Researcher: A tryptophan sits on a strand of this site, with tyrosines nearby. The target is a MATH domain-containing protein from Caenorhabditis tropicalis: MDKGEWKSSLMKYHFNIPLNVIIDHRNDHLDVWFYCKRNSSIPWSVQCAFQIQIVHPSGKTKSEEQEMVFKTPQGYCWYHFMKWEEMKKEYLVGDQLTVSVNVVINKITGICVNSCSTPYLVSWKKPKFFFLN

The starting binder is a nanobody, numbered sequentially along its chain: QVQLVESGGGLVQAGGSLRLSCTASGYSISLFAMAWYRQAPGKERELVAAIQSDGSTNYADSVKGRFTISRDNTKNTVSLQMDSLKPEDTAVYYCNAREPVFDTDDIYDFWGQGTQVTVSS

The predicted pose of the binder on its target:
Amino acid sequence: MDKGEWKSSLMKYHFNIPLNVIIDHRNDHLDVWFYCKRNSSIPWSVQCAFQIQIVHPSGKTKSEEQEMVFKTPQGYCWYHFMKWEEMKKEYLVGDQLTVSVNVVINKITGICVNSCSTPYLVSWKKPKFFFLN
Amino acid sequence: QVQLVESGGGLVQAGGSLRLSCTASGYSISLFAMAWYRQAPGKERELVAAIQSDGSTNYADSVKGRFTISRDNTKNTVSLQMDSLKPEDTAVYYCNAREPVFDTDDIYDFWGQGTQVTVSS
Repeated sequence: MDKGEWKSSLMKYHFNIPLNVIIDHRNDHLDVWFYCKRNSSIPWSVQCAFQIQIVHPSGKTKSEEQEMVFKTPQGYCWYHFMKWEEMKKEYLVGDQLTVSVNVVINKITGICVNSCSTPYLVSWKKPKFFFLN
Repeated sequence: QVQLVESGGGLVQAGGSLRLSCTASGYSISLFAMAWYRQAPGKERELVAAIQSDGSTNYADSVKGRFTISRDNTKNTVSLQMDSLKPEDTAVYYCNAREPVFDTDDIYDFWGQGTQVTVSS
């Protein structure tokens, strides 16, 4: 069915929050995941806005964005983000795909972000942007 | 190990309604992204609708306003309500469940065997 699948993933830690982008070739398309891998028995949450852009060599982008509250390891999948043949023909430079990831963490509870022993609440938006290539 | 079983397919006249159901066993789908795909003879399989673990939904343009995806995590079930059916909706409909595998780059990807929907004019 989805034979010869190609996967690429990038992991970044921000405020002790493991965030992962997975690009997956299925059914002649790219599917894109944004996934929080934090696993803790102590209750926690992260309110997160995120934008994924696949960047054309001309500078144009195909972009999707979403907001989610993570409380467990879980993610969001953009099904059929781009046709596989479109990506191969138009978006690759030297066999590389440029992916830009922008993340805004709006609220954190139950997570120690500076090696502290107690969780704290972050009630204000802290704009942080991660760019992946 | 995870089994997805579709039900509710059949023959219906154009303009009618049908409700597909997909029940999972062997694993909780509460954290899975769930989707319905369809494939008509001689055509590529296409995404019809998806519902994420947080309940947010996406629809193919061809079915927006006519189809509704929903999930019931307590019954381990995802459903597709199909209203205002057209002959073009005739296809085998497949339930799909996906979830990234913790601590790896793999993705769980489970498929049902499909259920036939036939819309007569």

Modeller: Every structure and binding effect here is computed rather than measured.

Researcher: If we swap in P100K, in CDR3, does the binder hold the target any differently?

Modeller: Yes, it is predicted to lose much of its hold. P100 rests on target I22, W33 and Y35, while the lysine variant finds no reliable pose. That hydrophobic patch probably resists a charge.

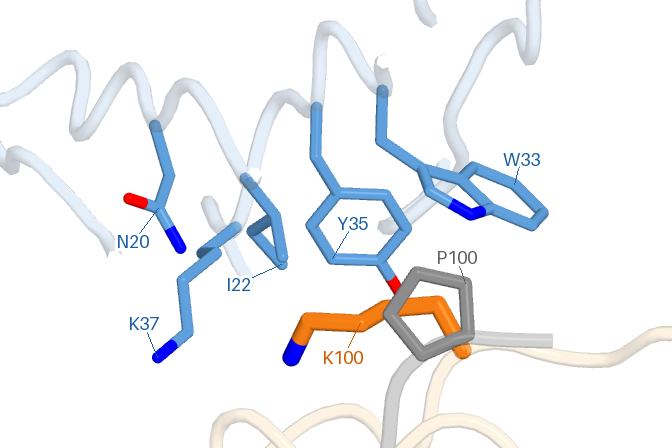
P100K near target I22, W33 and Y35, with the old side chain gray, the new one orange and target residues blue. These views use one predicted model apiece and draw its polar contacts as dashes; the discussion ignores those that don't recur across predictions.

Researcher: Would A33Y+I107T hurt the binder's grip?

Modeller: Yes, the predicted weakening is large. Binder A33, in CDR1, touches target Y79, and I107, in CDR3, lies against target K7, D24 and W33. No dependable pose emerges, and either substitution could be responsible.

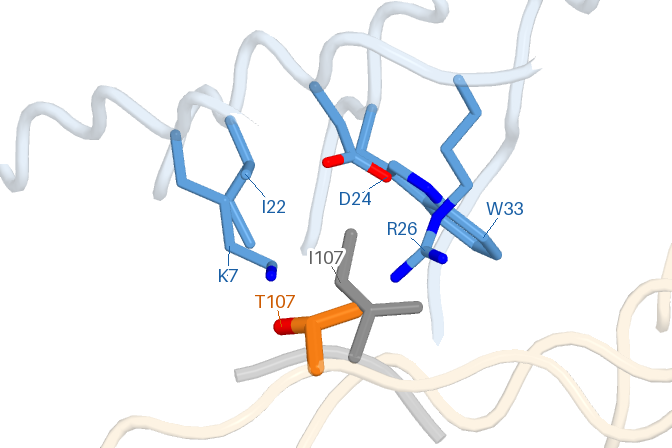
I107T, overlaid on the earlier pose, near target K7, D24 and W33.

Researcher: Is S53K, in CDR2, harmful or helpful to the complex?

Modeller: Harmful, in the model. Serine hydrogen-bonds to target Q74. Lysine instead leans on Q74 and bonds to the P73 backbone, while binder A33 leaves target Y79. A small polar group may fit better.

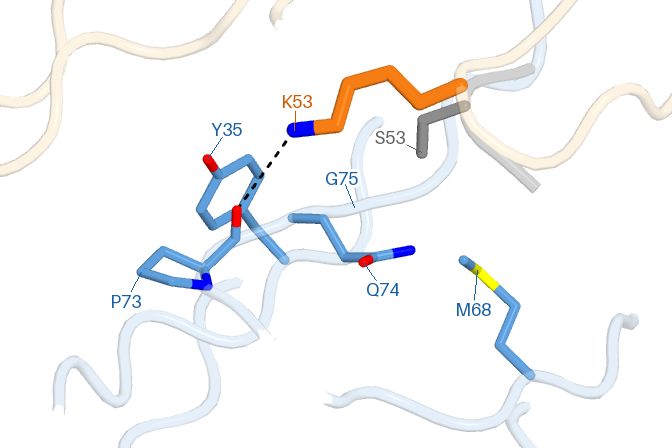
S53K near target P73 and Q74.

Researcher: Is the binder improved by S56G+E99Y?

Modeller: It appears not; predicted binding is about the same. Glycine gives up a faint CDR2 contact with target Y76. In CDR3, tyrosine trades glutamate's hydrogen bond to target Y35 for one to the P73 backbone, perhaps an even exchange.

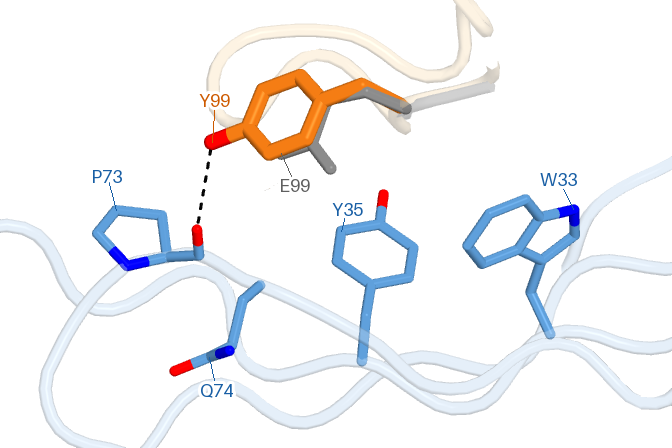
E99Y near target Y35 and P73.

Researcher: Does I107Y change the binder's hold?

Modeller: Yes, the modelled hold falls sharply, and the pose becomes uncertain. The space isoleucine occupies by target K7, D24 and W33 may not accommodate an aromatic ring.

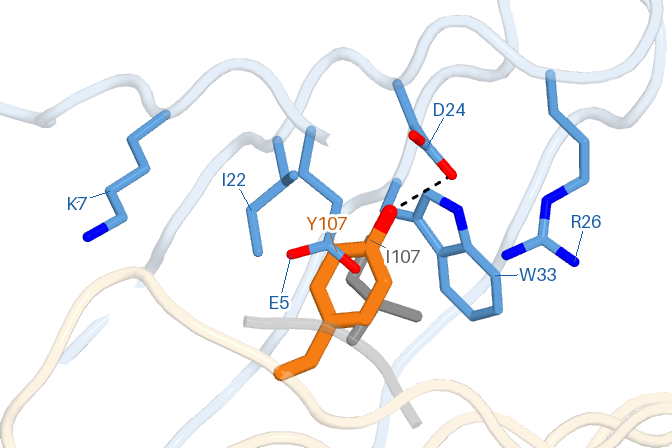
I107Y near target K7, D24 and W33.

Researcher: Would S56E hurt its grip?

Modeller: Yes, it is expected to weaken binding. Serine only grazes target Y76, whereas glutamate packs against it and hydrogen-bonds to Q66. Those added contacts don't explain the loss.

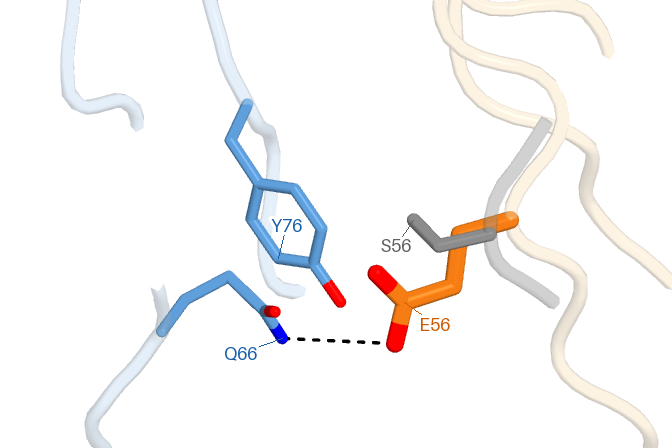
S56E near target Q66 and Y76.

Researcher: Is P100V harmful or helpful?

Modeller: Helpful, by prediction, and it becomes the running best. Valine covers the same target I22, W33 and Y35 as proline. Binder L31 gains target T72, and binder N96 bonds to target R26, though I107 leaves target K7. Valine may keep the hydrophobic fit while letting the loop relax.

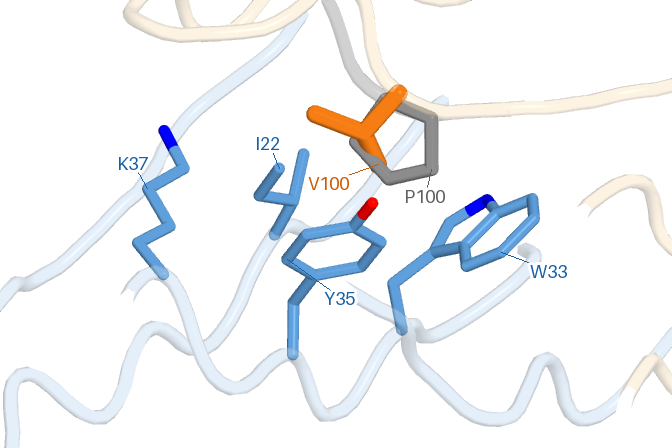
P100V near target I22, W33 and Y35.

Researcher: Is the running best improved by R98Q, in CDR3?

Modeller: It appears not; computed binding barely changes, so arginine stays. It forms salt bridges with target D24 and D31, but sits close to the positive R26. Glutamine keeps only the packing on target W33. Lost attraction and relieved repulsion may cancel.

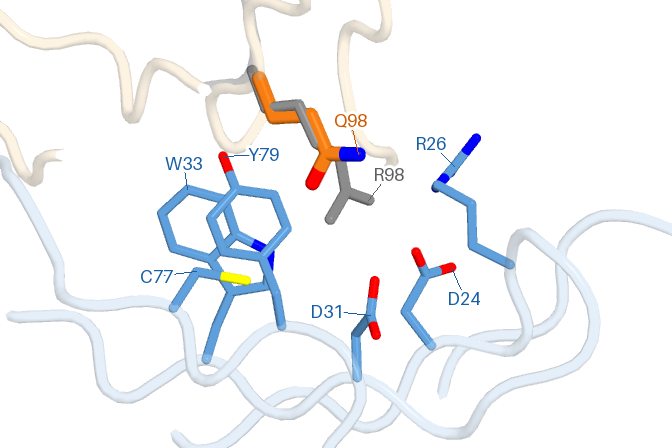
R98Q near target D24, R26, D31 and W33.

Researcher: If we swap in Q52N+R98Q, does it hold on any differently?

Modeller: Yes, it is predicted to hold on better, and both carry forward. In CDR2, N52 keeps glutamine's packing on target Y76 and its hydrogen bond to the C77 backbone. Q98 now rests on target Y79, binder Y37 joins it, and binder A33 gains a backbone hydrogen bond there. Since R98Q alone is neutral, the shorter amide at 52 probably matters, alone or through the pairing.

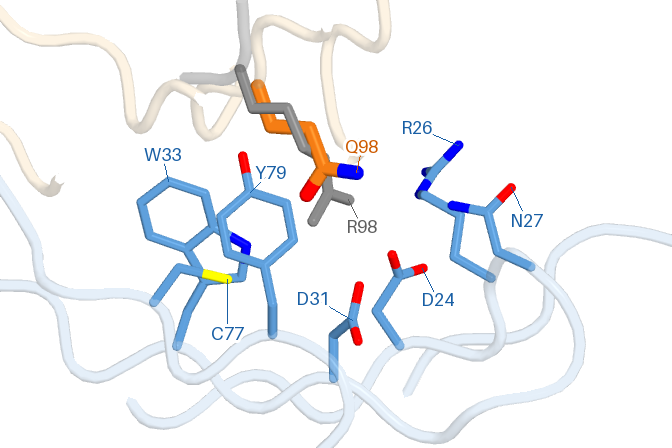
R98Q near target D24, R26, D31, W33 and Y79.

Researcher: Would A33G+D109E hurt the grip?

Modeller: Yes, modelled binding weakens. Binder A33 touches target W33 and Y79, but glycine scarcely reaches Y79, and binder Y37 and L47 leave that ring too. In CDR3, E109 keeps aspartate's salt bridge to target R26 and adds a hydrogen bond to N27. Looser packing around Y79 is a plausible cause, though neither substitution is isolated.

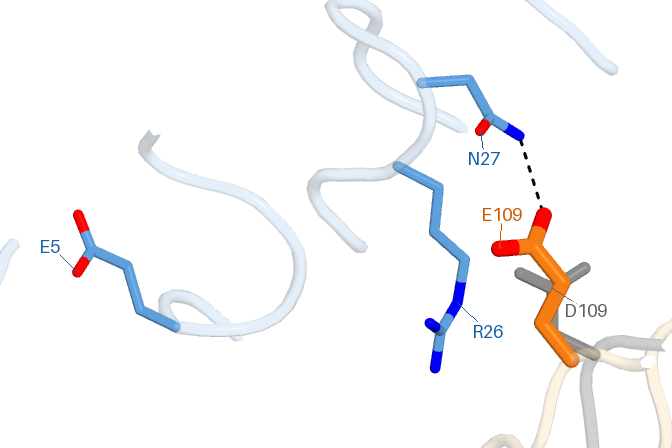
D109E near target R26 and N27.

Researcher: Is F102P, in CDR3, harmful or helpful?

Modeller: Harmful, according to the prediction. Phenylalanine lies against target K37 and P73, and its backbone hydrogen-bonds to K37. Proline makes no lasting contact, probably because it lacks both the aromatic ring and a backbone NH.

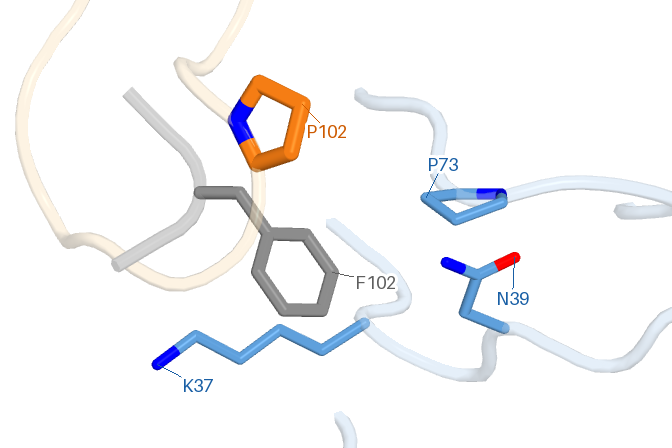
F102P near target K37, N39 and P73.

Researcher: Is the binder improved by A50Y, in CDR2?

Modeller: It appears so in the model, making this the running best. Alanine touches only target Y79, while tyrosine reaches W78 as well. The larger ring likely fills spare room beside these aromatics.

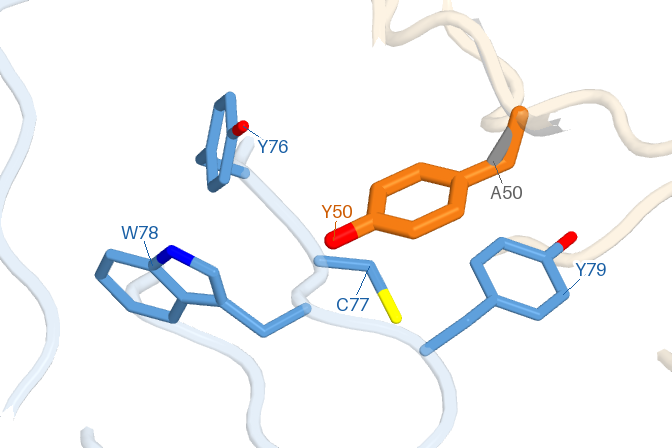
A50Y near target W78 and Y79.

Researcher: With S53L, does it hold on any differently?

Modeller: Yes, its predicted hold weakens. Leucine touches target W33 but gives up serine's hydrogen bond to Q74, and binder L31 leaves target T72 and Q74. As with lysine, losing that small hydroxyl appears costly.

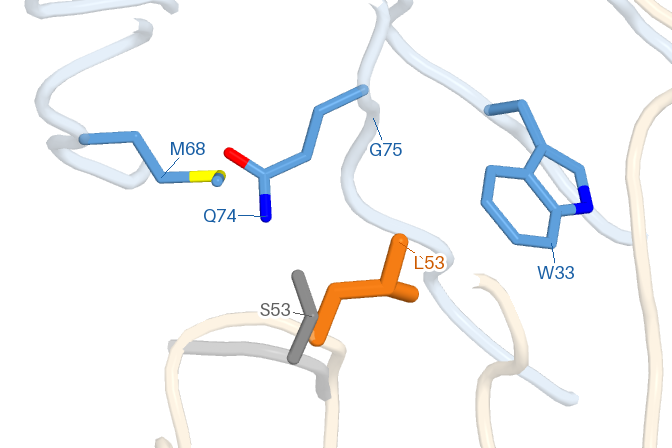
S53L near target W33 and Q74.

Researcher: Would N52I+D105L hurt the grip?

Modeller: Yes, severely by prediction, with no trustworthy pose. Binder N52 bonds to the target C77 backbone. D105, in CDR3, hydrogen-bonds to target S9 and N20 and forms a salt bridge with K37. Neither hydrocarbon side chain can make such bonds, but this trial cannot apportion blame.

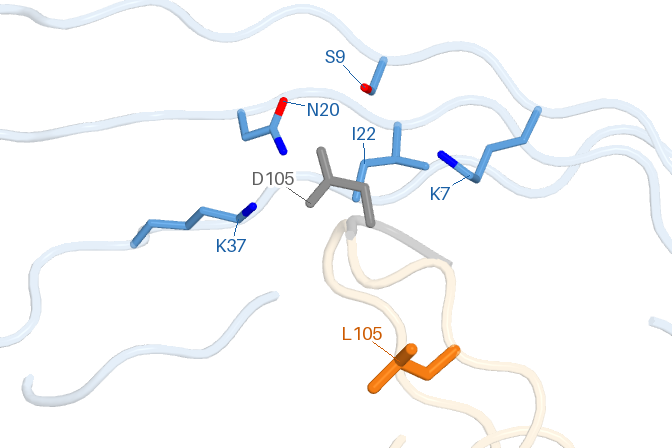
D105L, overlaid on the earlier pose, near target S9, N20 and K37.

Researcher: Is D54Q, in CDR2, harmful or helpful?

Modeller: Very harmful, in the model. Aspartate rests against target M68, and the glutamine variant has no reliable placement. That contact hardly explains so large a loss; aspartate may help shape the loop.

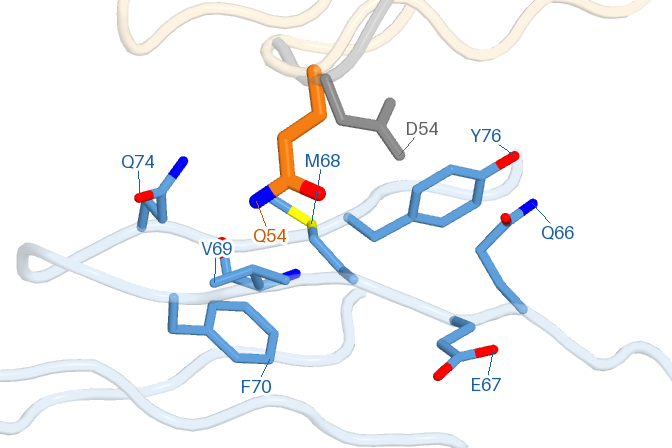
D54Q, overlaid on the earlier pose, near target M68, Q74 and Y76.

Researcher: Is the binder improved by S56M+F102Y?

Modeller: It appears not; predicted binding is far worse, and the pose is uncertain. Binder S56 only brushes target Q66 and Y76, while F102 packs against target K37 and P73. Both substitutions add bulk, and either might disturb the fit.

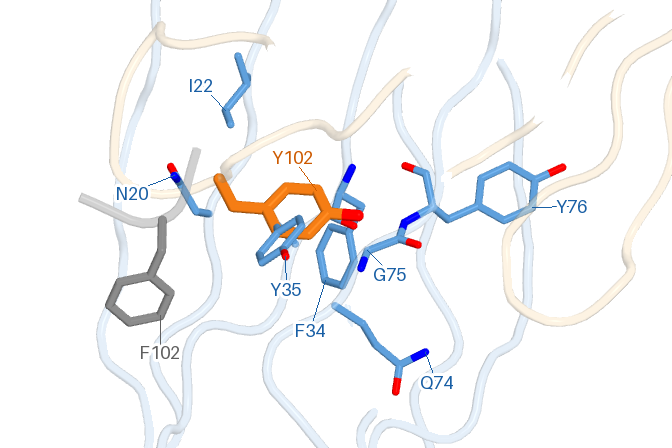
F102Y, overlaid on the earlier pose, near target Y35, Q74 and Y76.

Researcher: Does N52V change the hold?

Modeller: Yes, the computed hold drops steeply, leaving no convincing pose. Both glutamine and asparagine hydrogen-bond to the target C77 backbone, which valine's side chain cannot do. The amide seems important, and its loss could also account for the N52I+D105L result.

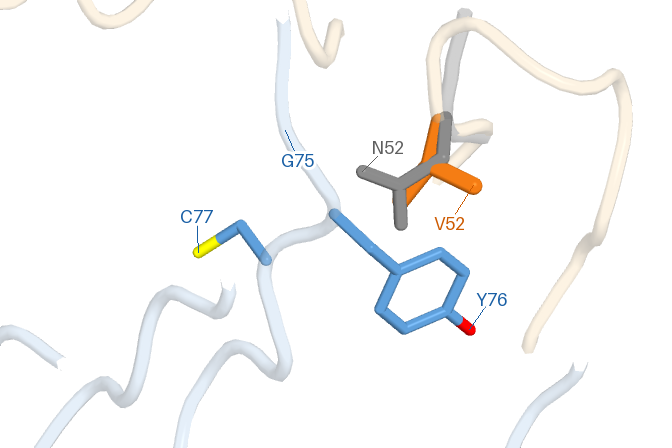
N52V, overlaid on the earlier pose, near target Y76 and C77.

Researcher: Would D105N hurt the grip?

Modeller: No, binding is expected to hold steady, and the running best stays. Asparagine loses the bonds to target S9 and N20, but still touches I22 and replaces the K37 salt bridge with a hydrogen bond. The charge seems dispensable.

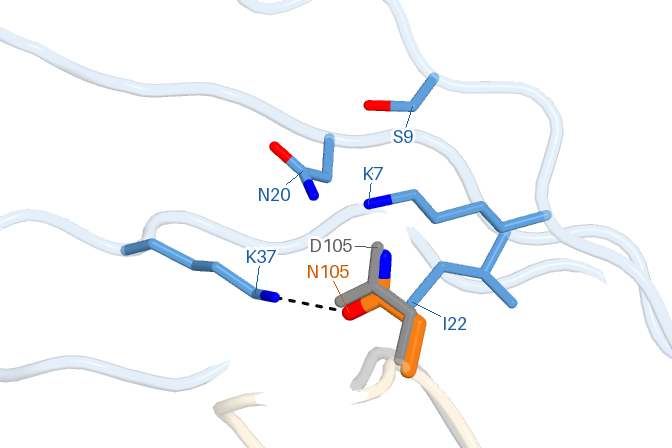
D105N near target S9, N20, I22 and K37.

Researcher: Which design is best overall?

Modeller: The one carrying A50Y+Q52N+R98Q+P100V, predicted to bind far better than the start, with a confidently modelled interface: QVQLVESGGGLVQAGGSLRLSCTASGYSISLFAMAWYRQAPGKERELVAYINSDGSTNYADSVKGRFTISRDNTKNTVSLQMDSLKPEDTAVYYCNAQEVVFDTDDIYDFWGQGTQVTVSS

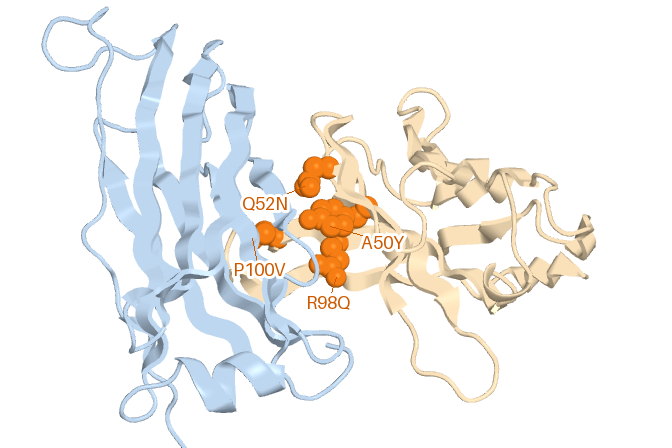
The whole final complex, with the target pale blue, the binder pale orange and side chains that differ from the start as orange spheres.

Researcher: What does this target want from a binder?

Modeller: The predictions favor close packing around its exposed aromatics. That means tyrosine at binder position 50 against target W78 and Y79, with binder A33, Y37 and L47 also gathered around Y79. In CDR3, they favor valine at 100 on target I22, W33 and Y35, isoleucine at 107 beside W33, and phenylalanine at 102 against K37 and P73.

In CDR2, they favor short polar side chains: asparagine at 52 for the target C77 backbone, serine at 53 for Q74, and aspartate at 54. Positions 98 and 105 tolerate neutral amides in place of charges.

The predictions argue against lysine at 100, proline at 102, tyrosine at 107, a hydrophobic side chain at 52, longer ones at 53 or 54, and glutamate at 56.